Nanobody designs against a clostridial anti-sigma factor antagonist

Target, an anti-sigma factor antagonist from Clostridia: MSGELNIKEENLGDSIEVYLDGEVDIYTSQRLKDKLYGIIEKNQLDLRINCRDLSYIDSTGLGIFVGALKKAKQNGKSIYISELKENIKKLFMITGLDKLFIIEE

Starting nanobody: QVQLQESGGGLVEAGGSLRLSCLGSGLPPGPGAMGWFRQAPGKEREFVASIIDVVGFTNYADSVKGRFTISRDNAKNTVYLQMSSLKPEDTAVYYCAGVSSNGEAVWGQGTQVTVSS

Predicted starting complex, target first:
Amino acid sequence: MSGELNIKEENLGDSIEVYLDGEVDIYTSQRLKDKLYGIIEKNQLDLRINCRDLSYIDSTGLGIFVGALKKAKQNGKSIYISELKENIKKLFMITGLDKLFIIEE
Amino acid sequence: QVQLQESGGGLVEAGGSLRLSCLGSGLPPGPGAMGWFRQAPGKEREFVASIIDVVGFTNYADSVKGRFTISRDNAKNTVYLQMSSLKPEDTAVYYCAGVSSNGEAVWGQGTQVTVSS
């Protein structure tokens, strides 16, 4: 089954919250990249990524998160990541990304 | 099945250098996210370095910045950790880790690095 990914955006005033629902893989990664990078380029706000419904991510997807962080940091902003499933949290730990992103419960 | 094999560990004098290798087998084509960790006796496993080659990203623990370099040879599906200016505090079992096609963590068995004064 090819991956499916639904992305919702909500402006919270002092930050933009993005909700990921589904899978980030080779079939959905470009959509994720276009969305995240577009939000960061359009807004000078912190980005919050809610991953409650994120069921799968591969190394390409992790790379997109890194690219988003680099763009956010160019404007002195941070990226918060919330509600990671335990197996995905381990992937952040293995790459050391848990030290670069602000991981929330 | 994805498997990781570390090599290149050994005994080295302080100030010396070692190159660790991590060979991946069964990995999907193309670059992936790989990392190095270490565990000294009586301590928790700690992050050392990582590479996400698709975006040219490398990441290092503060304790090794400037002394260690992570790199990847895609043709050989191998990740390297070049360690220089080694200190006794670098003594540990070094593990490589990666992300499988399922998105799950995969660990190698480890290679011992011992730095003597």
């Amino acid at each position: 089954m090819s991956g499916e990914l639904n992305i919702k955006e909500e402006n919270l005033g002092d930050s933009i919250e993005v909700y990921l629902d589904g899978e980030v893989d080779i079939y959905t990664s470009q959509r994720l990249k276009d969305k995240l990078y577009g939000i960061i380029e359009k807004n000078q706000l912190d980005l919050r990524i809610n991953c409650r419904d994120l069921s799968y991510i591969d190394s390409t997807g992790l790379g997109i998160f890194v690219g988003a962080l680099k763009k956010a940091k160019q404007n002195g902003k941070s990226i918060y990541i919330s509600e990671l499933k335990e197996n995905i949290k381990k992937l952040f730990m293995i790459t050391g990304l848990d030290k670069l992103f602000i991981i929330e419960e | 099945q994805v498997q990781l094999q570390e090599s290149g560990g050994g005994l080295v004098e302080a100030g010396g250098s070692l190159r660790l290798s991590c060979l991946g087998s069964g990995l999907p084509p193309g670059p992936g996210a790989m990392g190095w960790f270490r565990q000294a006796p009586g301590k928790e496993r700690e992050f050392v370095a990582s590479i996400i080659d698709v975006v040219g990203f490398t990441n290092y623990a503060d304790s090794v910045k400037g002394r260690f370099t992570i790199s990847r040879d895609n043709a050989k599906n191998t990740v390297y950790l070049q360690m220089s200016s080694l200190k006794p505090e670098d003594t540990a079992v070094y593990y490589c880790a990666g992300v499988s096609s399922n998105g799950e963590a995969v660990w190698g068995q480890g290679t011992q690095v011992t730095v003597s004064s």

The site comprised helical target residues from Ser59 to Val66 and from Asn87 to Leu100, with loop residues Ser55 to Asp58 and Gly96. The nanobody met it with CDR2, CDR3 and framework residues. Numbering runs sequentially along each chain and follows no antibody scheme. All structures and effects here were computed; binding was never measured. Each design edited the baseline, the best nanobody up to that point, and was compared with it.

Design 1. Asn59Asp, in CDR2, was predicted to destabilize the complex. Asn59 had hydrogen-bonded to the backbone of target Gly96, whereas the aspartate only grazed target Gly96 and Leu100. A carboxylate cannot donate a hydrogen bond as an amide can, which probably explains the loss.

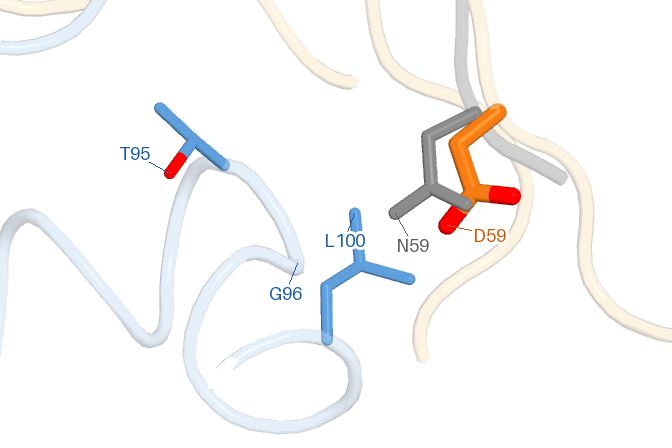
Asn59Asp near target Thr95, Gly96 and Leu100, with the old side chain gray, the new one orange and target residues blue. Here and below, any dashes link polar atoms that lie close in one sampled model; the description keeps to bonds found in a majority of the models.

Design 2. Val54Lys, in CDR2, gave a predicted gain and became the baseline. The valine had brushed target Ser59, and the lysine made no lasting contact. Elsewhere, nanobody Val99 picked up target Ile94, while nanobody Phe57 left target Leu100. A polar residue may suit this peripheral position, but the contacts offered no clear explanation.

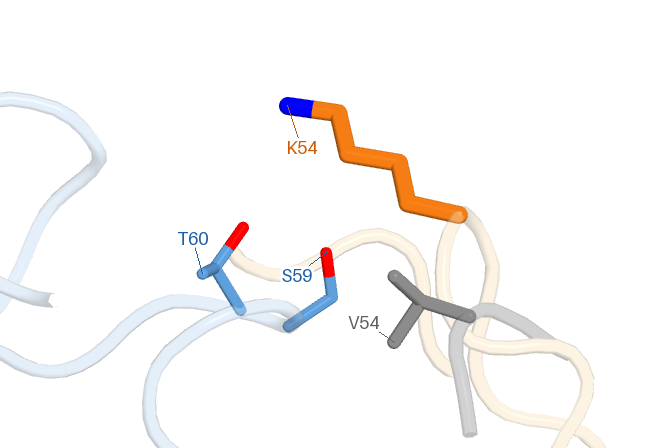
Val54Lys near target Ser59 and Thr60.

Design 3. Asp53Tyr, in CDR2, left predicted stability about unchanged and was not kept. The backbone hydrogen bond from this position to target Ser59 disappeared, and the tyrosine found no consistent partner. That bond apparently mattered little here.

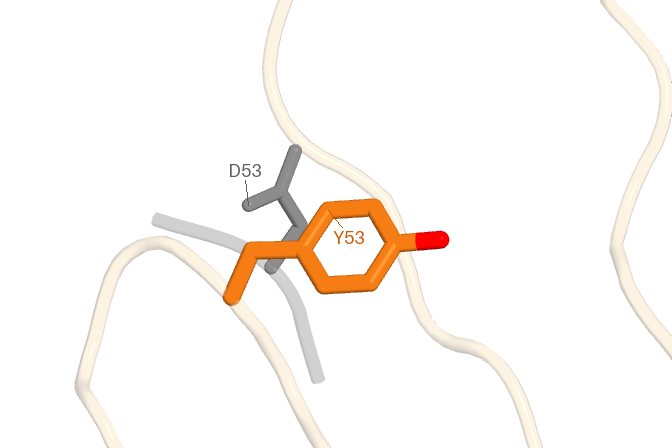
Asp53Tyr, with no target residue close enough to draw.

Design 4. Pro29Phe, in CDR1, was predicted to be neutral, so the baseline stayed. Neither residue engaged the target consistently, leaving the aromatic ring no target surface to cover.

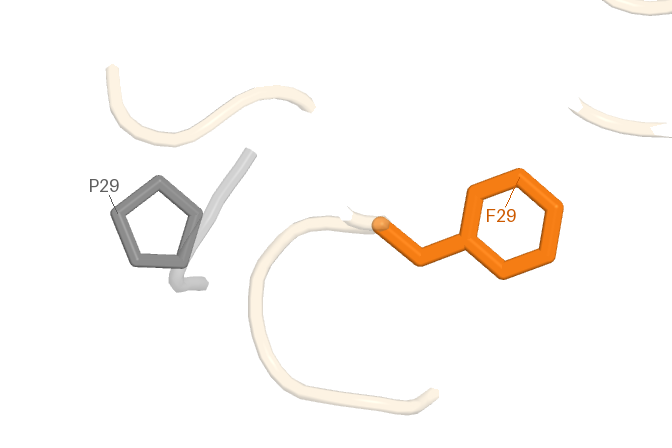
Pro29Phe, with the old nanobody overlaid on the new pose and no target residue within drawing range.

Design 5. Val55His, in CDR2, produced a predicted loss. The valine had rested on target Gly63, where the missing side chain lets a small hydrophobic group approach the helix. The larger, more polar histidine did not hold that contact, and nanobody Phe57 shifted from target Leu97 to Gly63.

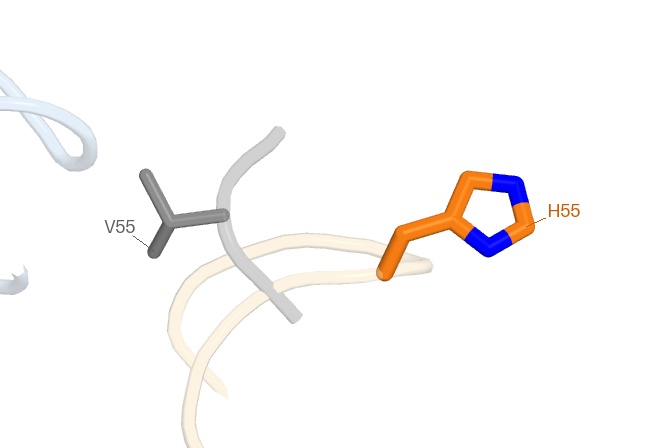
Val55His, with the old nanobody overlaid on the new pose and no target residue near enough to show.

Design 6. Ala97Met, at the base of CDR3, was predicted to destabilize the complex greatly. Both residues packed against target Ile94, but with methionine present, nanobody Trp107 lost its own contact there. The longer side chain may have displaced a useful neighbor.

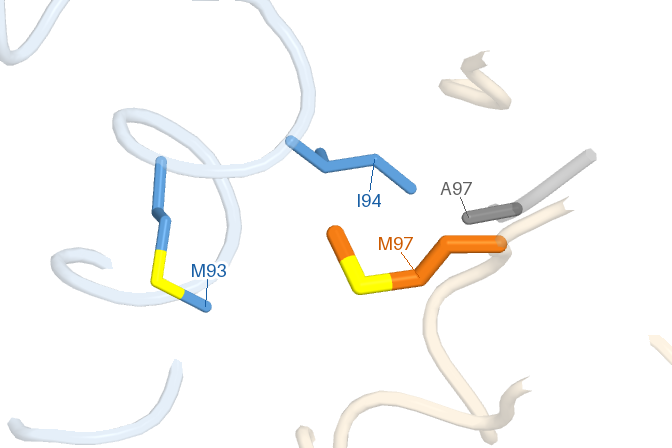
Ala97Met beside target Met93 and Ile94.

Design 7. Ala33Gly, in CDR1, brought a predicted loss. Alanine had lightly touched target Leu91 and Thr95; glycine skimmed target Ser59, Ile94 and Thr95. Nanobody Phe47, Ile52 and Phe57 gained target Lys99, Leu97 and Leu100, respectively. However, nanobody Phe47 and Asn59 lost their hold on target Thr95, and nanobody Ile52 left target Ser59. The methyl group may have helped seat the surrounding residues.

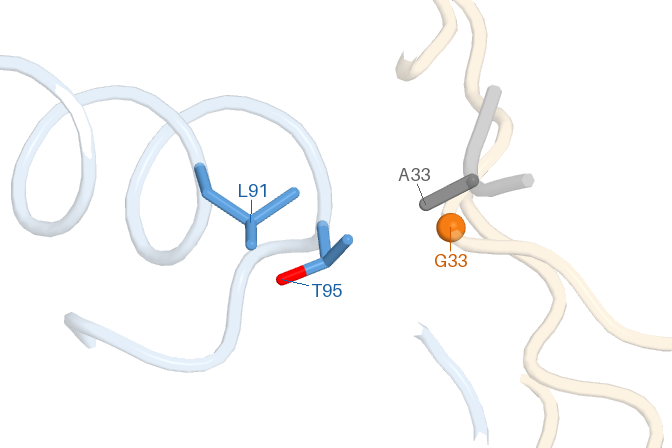
Ala33Gly near target Leu91 and Thr95.

Design 8. Ile52Ser and Phe57Asn, both in CDR2, together gave a large predicted loss. Ile52 had packed against target Ser59, Leu62 and Thr95, and Phe57 against target Val66 and Leu97. With smaller polar replacements, the nanobody could not be placed reliably. Loss of hydrophobic cover was the likely cause, though neither edit was tested alone.

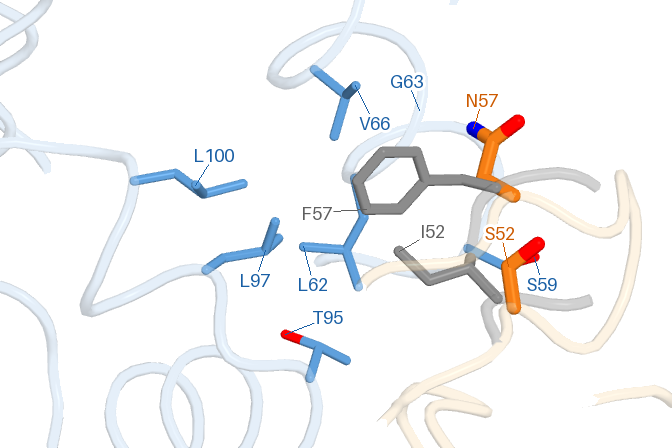
Ile52Ser and Phe57Asn overlaid on the earlier pose, near target Ser59, Leu62, Val66, Thr95 and Leu97.

Design 9. Val55Gln, in CDR2, was predicted to destabilize the complex. Like histidine, glutamine gave up the contact with target Gly63. Nanobody Ile52 moved from target Ser59 to Leu97, which nanobody Phe57 released, and nanobody Asn59 reached target Leu100. A compact nonpolar residue again seemed the better fit.

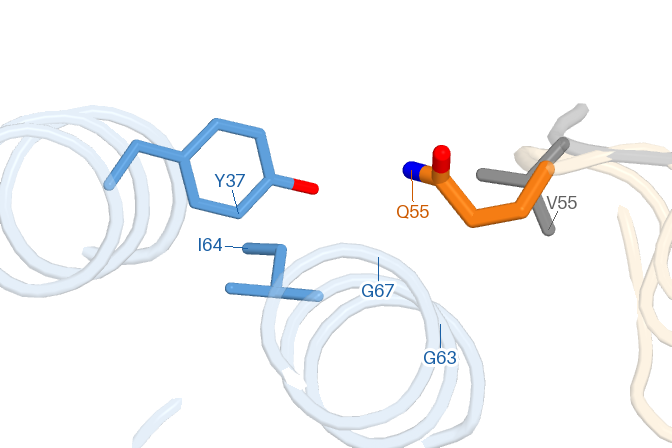
Val55Gln near target Tyr37, Gly63, Ile64 and Gly67, with the old nanobody overlaid on the new pose.

Design 10. Gly35Leu, at the end of CDR1, caused a large predicted loss. The glycine had just reached target Ile94, and with leucine no dependable binding pose emerged. There was probably no room for so large a side chain.

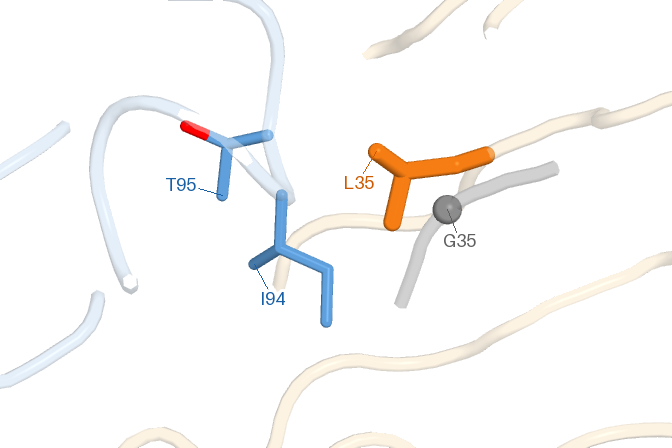
Gly35Leu beside target Ile94 and Thr95.

Design 11. Gly32Ile, in CDR1, was predicted to stabilize the complex greatly and became the baseline. Glycine had made no regular contact, whereas isoleucine packed against target Asp58, Ser59 and Leu91. Nanobody Asn59, Val99 and Ser101 also gained packing against target Leu100, Lys90 and Tyr56, respectively. The branched hydrophobic side chain appeared to fill an empty space between the two stretches of the site.

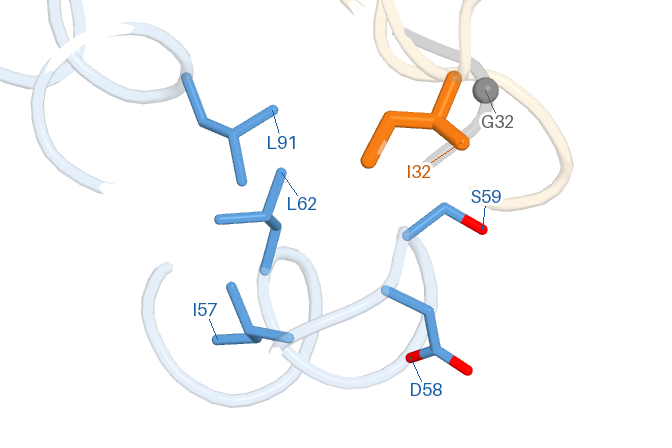
Gly32Ile among target Ile57, Asp58, Ser59, Leu62 and Leu91.

Design 12. Lys54Arg in CDR2 with Ser101Lys in CDR3 led to a large predicted loss. Position 54 still only brushed target Ser59. Lys101 kept the serine's packing on target Tyr56 but not its hydrogen bond. Nanobody Val55 gained target Ser59, while nanobody Ile32, Asn59 and Ala105 lost packing on target Asp58, Leu100 and Lys90, respectively. This design could not separate the two edits.

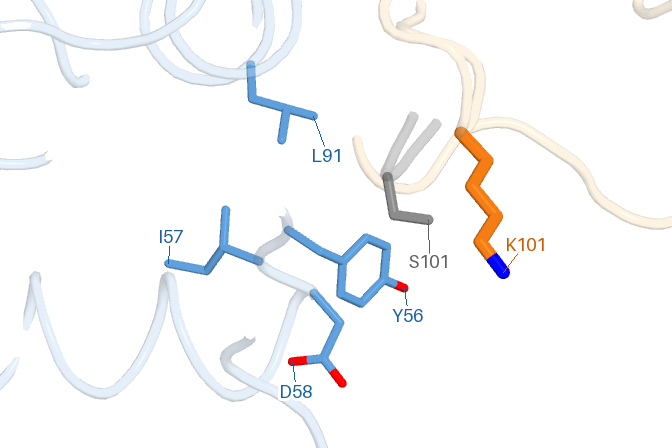
Ser101Lys near target Tyr56, Ile57, Asp58 and Leu91.

Design 13. Val55Tyr, in CDR2, was predicted to destabilize the complex severely. In this baseline the valine only grazed target Ser59 and Thr60, as did the tyrosine. Nanobody Ile32 lost target Asp58, and nanobody Asn59 lost both its hydrogen bond to target Gly96 and its packing on target Leu100. The bulky ring may have shifted the nanobody without adding useful contact.

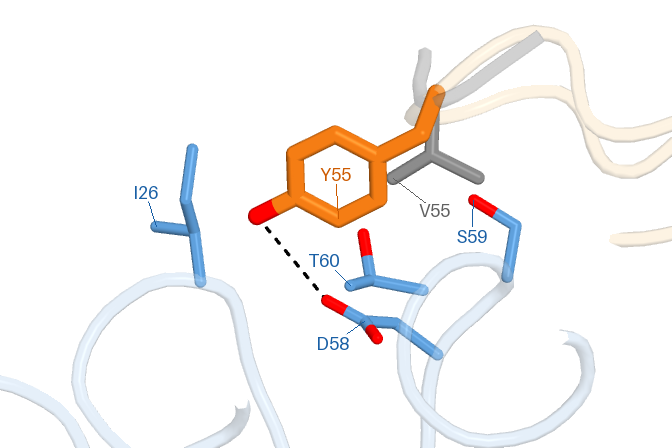
Val55Tyr near target Ile26, Asp58, Ser59 and Thr60, with the old nanobody overlaid on the new pose.

Design 14. For Asp53Gly, in CDR2, the predicted loss was large. A faint contact with target Ser59 vanished. Nanobody Ile52 gained target Leu97, but nanobody Asn59 lost its hydrogen bond to target Thr95, and nanobody Val99 and Ser101 lost packing on target Lys90 and Tyr56. Since tyrosine had been tolerated here, glycine's flexibility seemed a likelier cause than the missing charge.

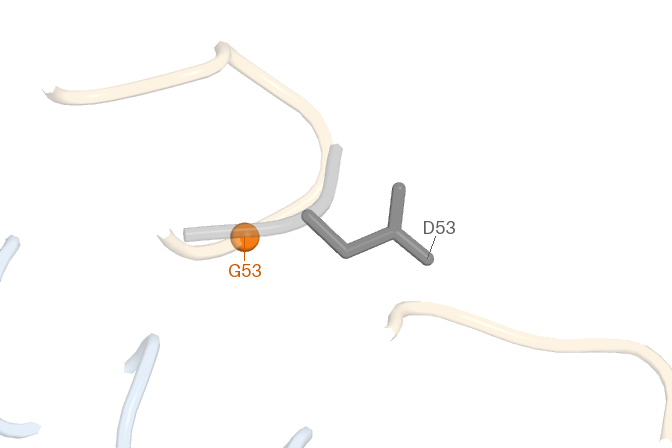
Asp53Gly, with the old nanobody overlaid on the new pose and no target residue close enough to draw.

Design 15. Asp53Tyr in CDR2 and Gly103Leu in CDR3 were together predicted to stabilize the complex, and both entered the baseline. Position 53 went from grazing target Ser59 to bonding with it through the backbone. Gly103 had skimmed target Asn87 and Lys90, whereas leucine packed against target Tyr56 and Asn87. Nanobody Ser101 traded packing for a backbone hydrogen bond to target Tyr56, and nanobody Asn59 and Val99 lost packing on target Leu100 and Lys90. Leucine against an aromatic ring was a plausible source of the gain, but Asp53Tyr had been tested alone only on an older baseline, so the credit remained uncertain.

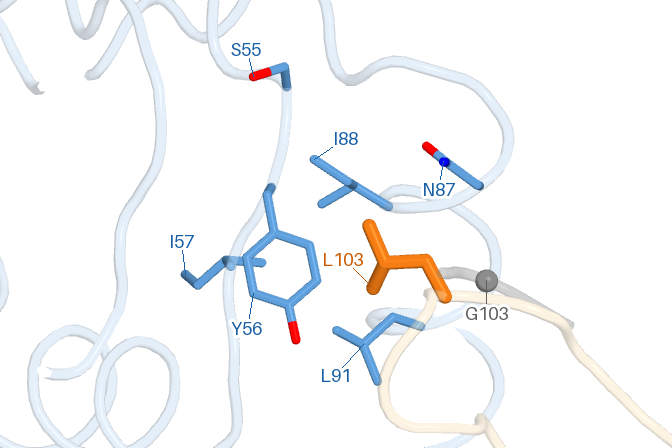
Gly103Leu near target Tyr56, Ile57, Asn87, Ile88 and Leu91.

Design 16. Lys54Asn, in CDR2, made little predicted difference, and lysine stayed. Lysine had brushed target Ser59 and Thr60, and asparagine only Ser59. Positive charge therefore seemed unnecessary here.

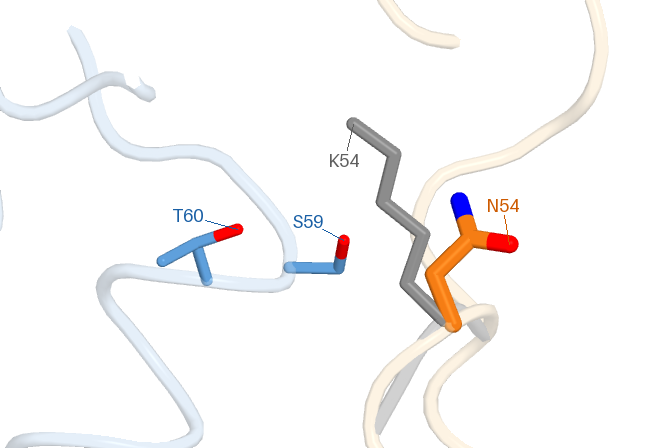
Lys54Asn near target Ser59 and Thr60.

Design 17. Phe57Trp in CDR2 with Leu103Phe in CDR3 yielded a predicted loss. Trp57 kept target Val66 and added Leu97 and Leu100, while Phe103 kept target Tyr56 and Asn87 and added Ile57 and Ile88. Nanobody Ser101, however, lost its backbone hydrogen bond to target Tyr56. Broader packing did not help, and neither ring could be blamed individually.

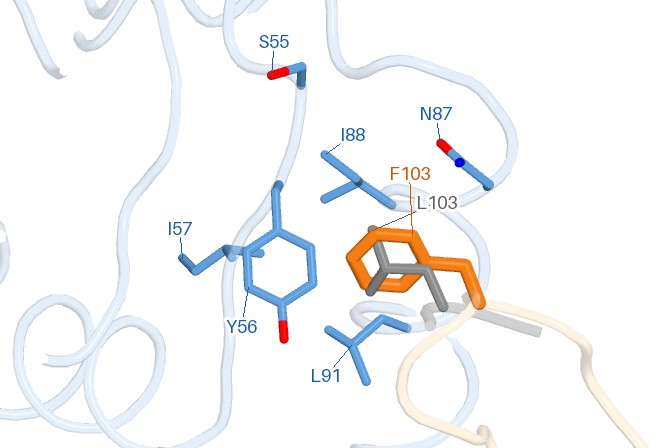
Leu103Phe near target Tyr56, Ile57, Asn87, Ile88 and Leu91.

Design 18. Ser101Lys, in CDR3, was predicted to leave stability about the same and was not adopted. The hydrogen bond to target Tyr56 survived, presumably because it used the nanobody's backbone. This hinted that the loss in design 12 involved Arg54 or the combination, although the baselines differed.

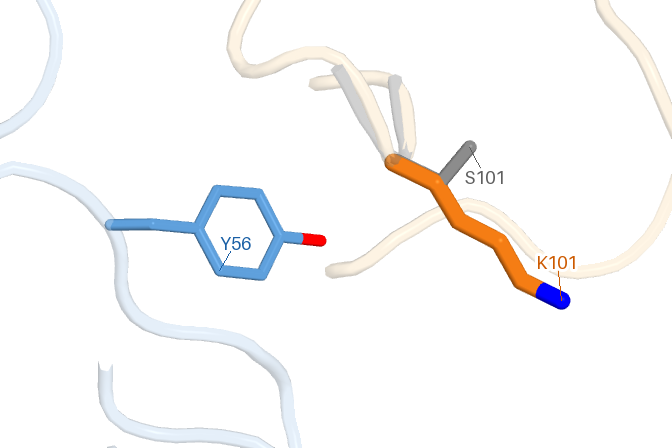
Ser101Lys beside target Tyr56.

Design 19. Ile32Leu in CDR1 and Ala97Tyr in CDR3 were jointly predicted to destabilize the complex. Leu32 kept target Asp58 and Ser59 but lost Leu91. Tyr97 retained packing on target Ile94 and added a hydrogen bond to its backbone. Nanobody Phe57 gained target Leu100, while nanobody Tyr53 lost its bond to target Ser59. Altered branching at 32, bulk at 97, or both could have been responsible.

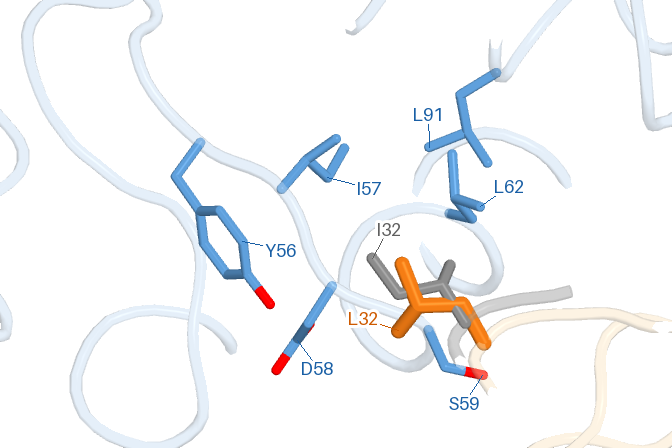
Ile32Leu near target Asp58, Ser59, Leu62 and Leu91.

Design 15 was the best overall. It carried Gly32Ile, Asp53Tyr, Val54Lys and Gly103Leu, with a confidently modelled interface and a large predicted gain over the start.

Final nanobody: QVQLQESGGGLVEAGGSLRLSCLGSGLPPGPIAMGWFRQAPGKEREFVASIIYKVGFTNYADSVKGRFTISRDNAKNTVYLQMSSLKPEDTAVYYCAGVSSNLEAVWGQGTQVTVSS

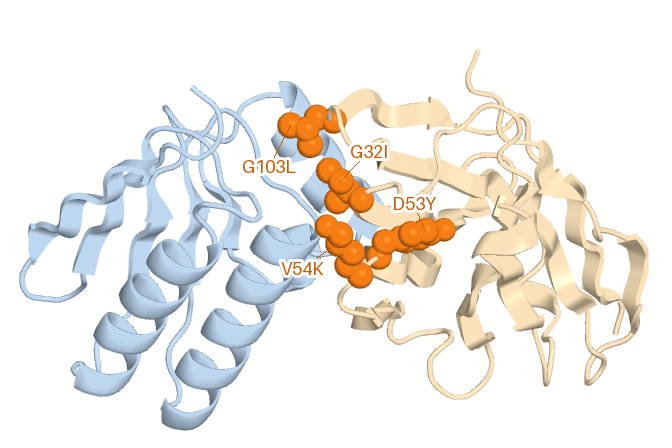
The final complex, with the target pale blue, the nanobody pale orange and side chains that differ from the start as orange spheres.

The predictions favored hydrophobic cover for this target, supported by backbone hydrogen bonds. Target Ile94 was enclosed by nanobody Phe37, Ala97, Val99 and Trp107, while nanobody Phe47 and Ser50 met target Thr95. The clearest gain came from isoleucine at nanobody position 32, against target Asp58, Ser59 and Leu91. Also favored on the nanobody were hydrophobic Ile52 and Phe57 over target Leu62 and Val66, compact Val55 by target Gly63, an amide at 59 for the backbone of target Thr95 and Gly96, and probably leucine at 103 against target Tyr56. Nanobody positions 29 and 101 tolerated the single edits tried, and 54 accepted lysine or asparagine.

The predictions argued against added bulk at nanobody positions 35, 55 and 97, glycine at 33 or 53, aspartate at 59, small polar residues at 52 and 57 together, and larger rings at 57 and 103 together.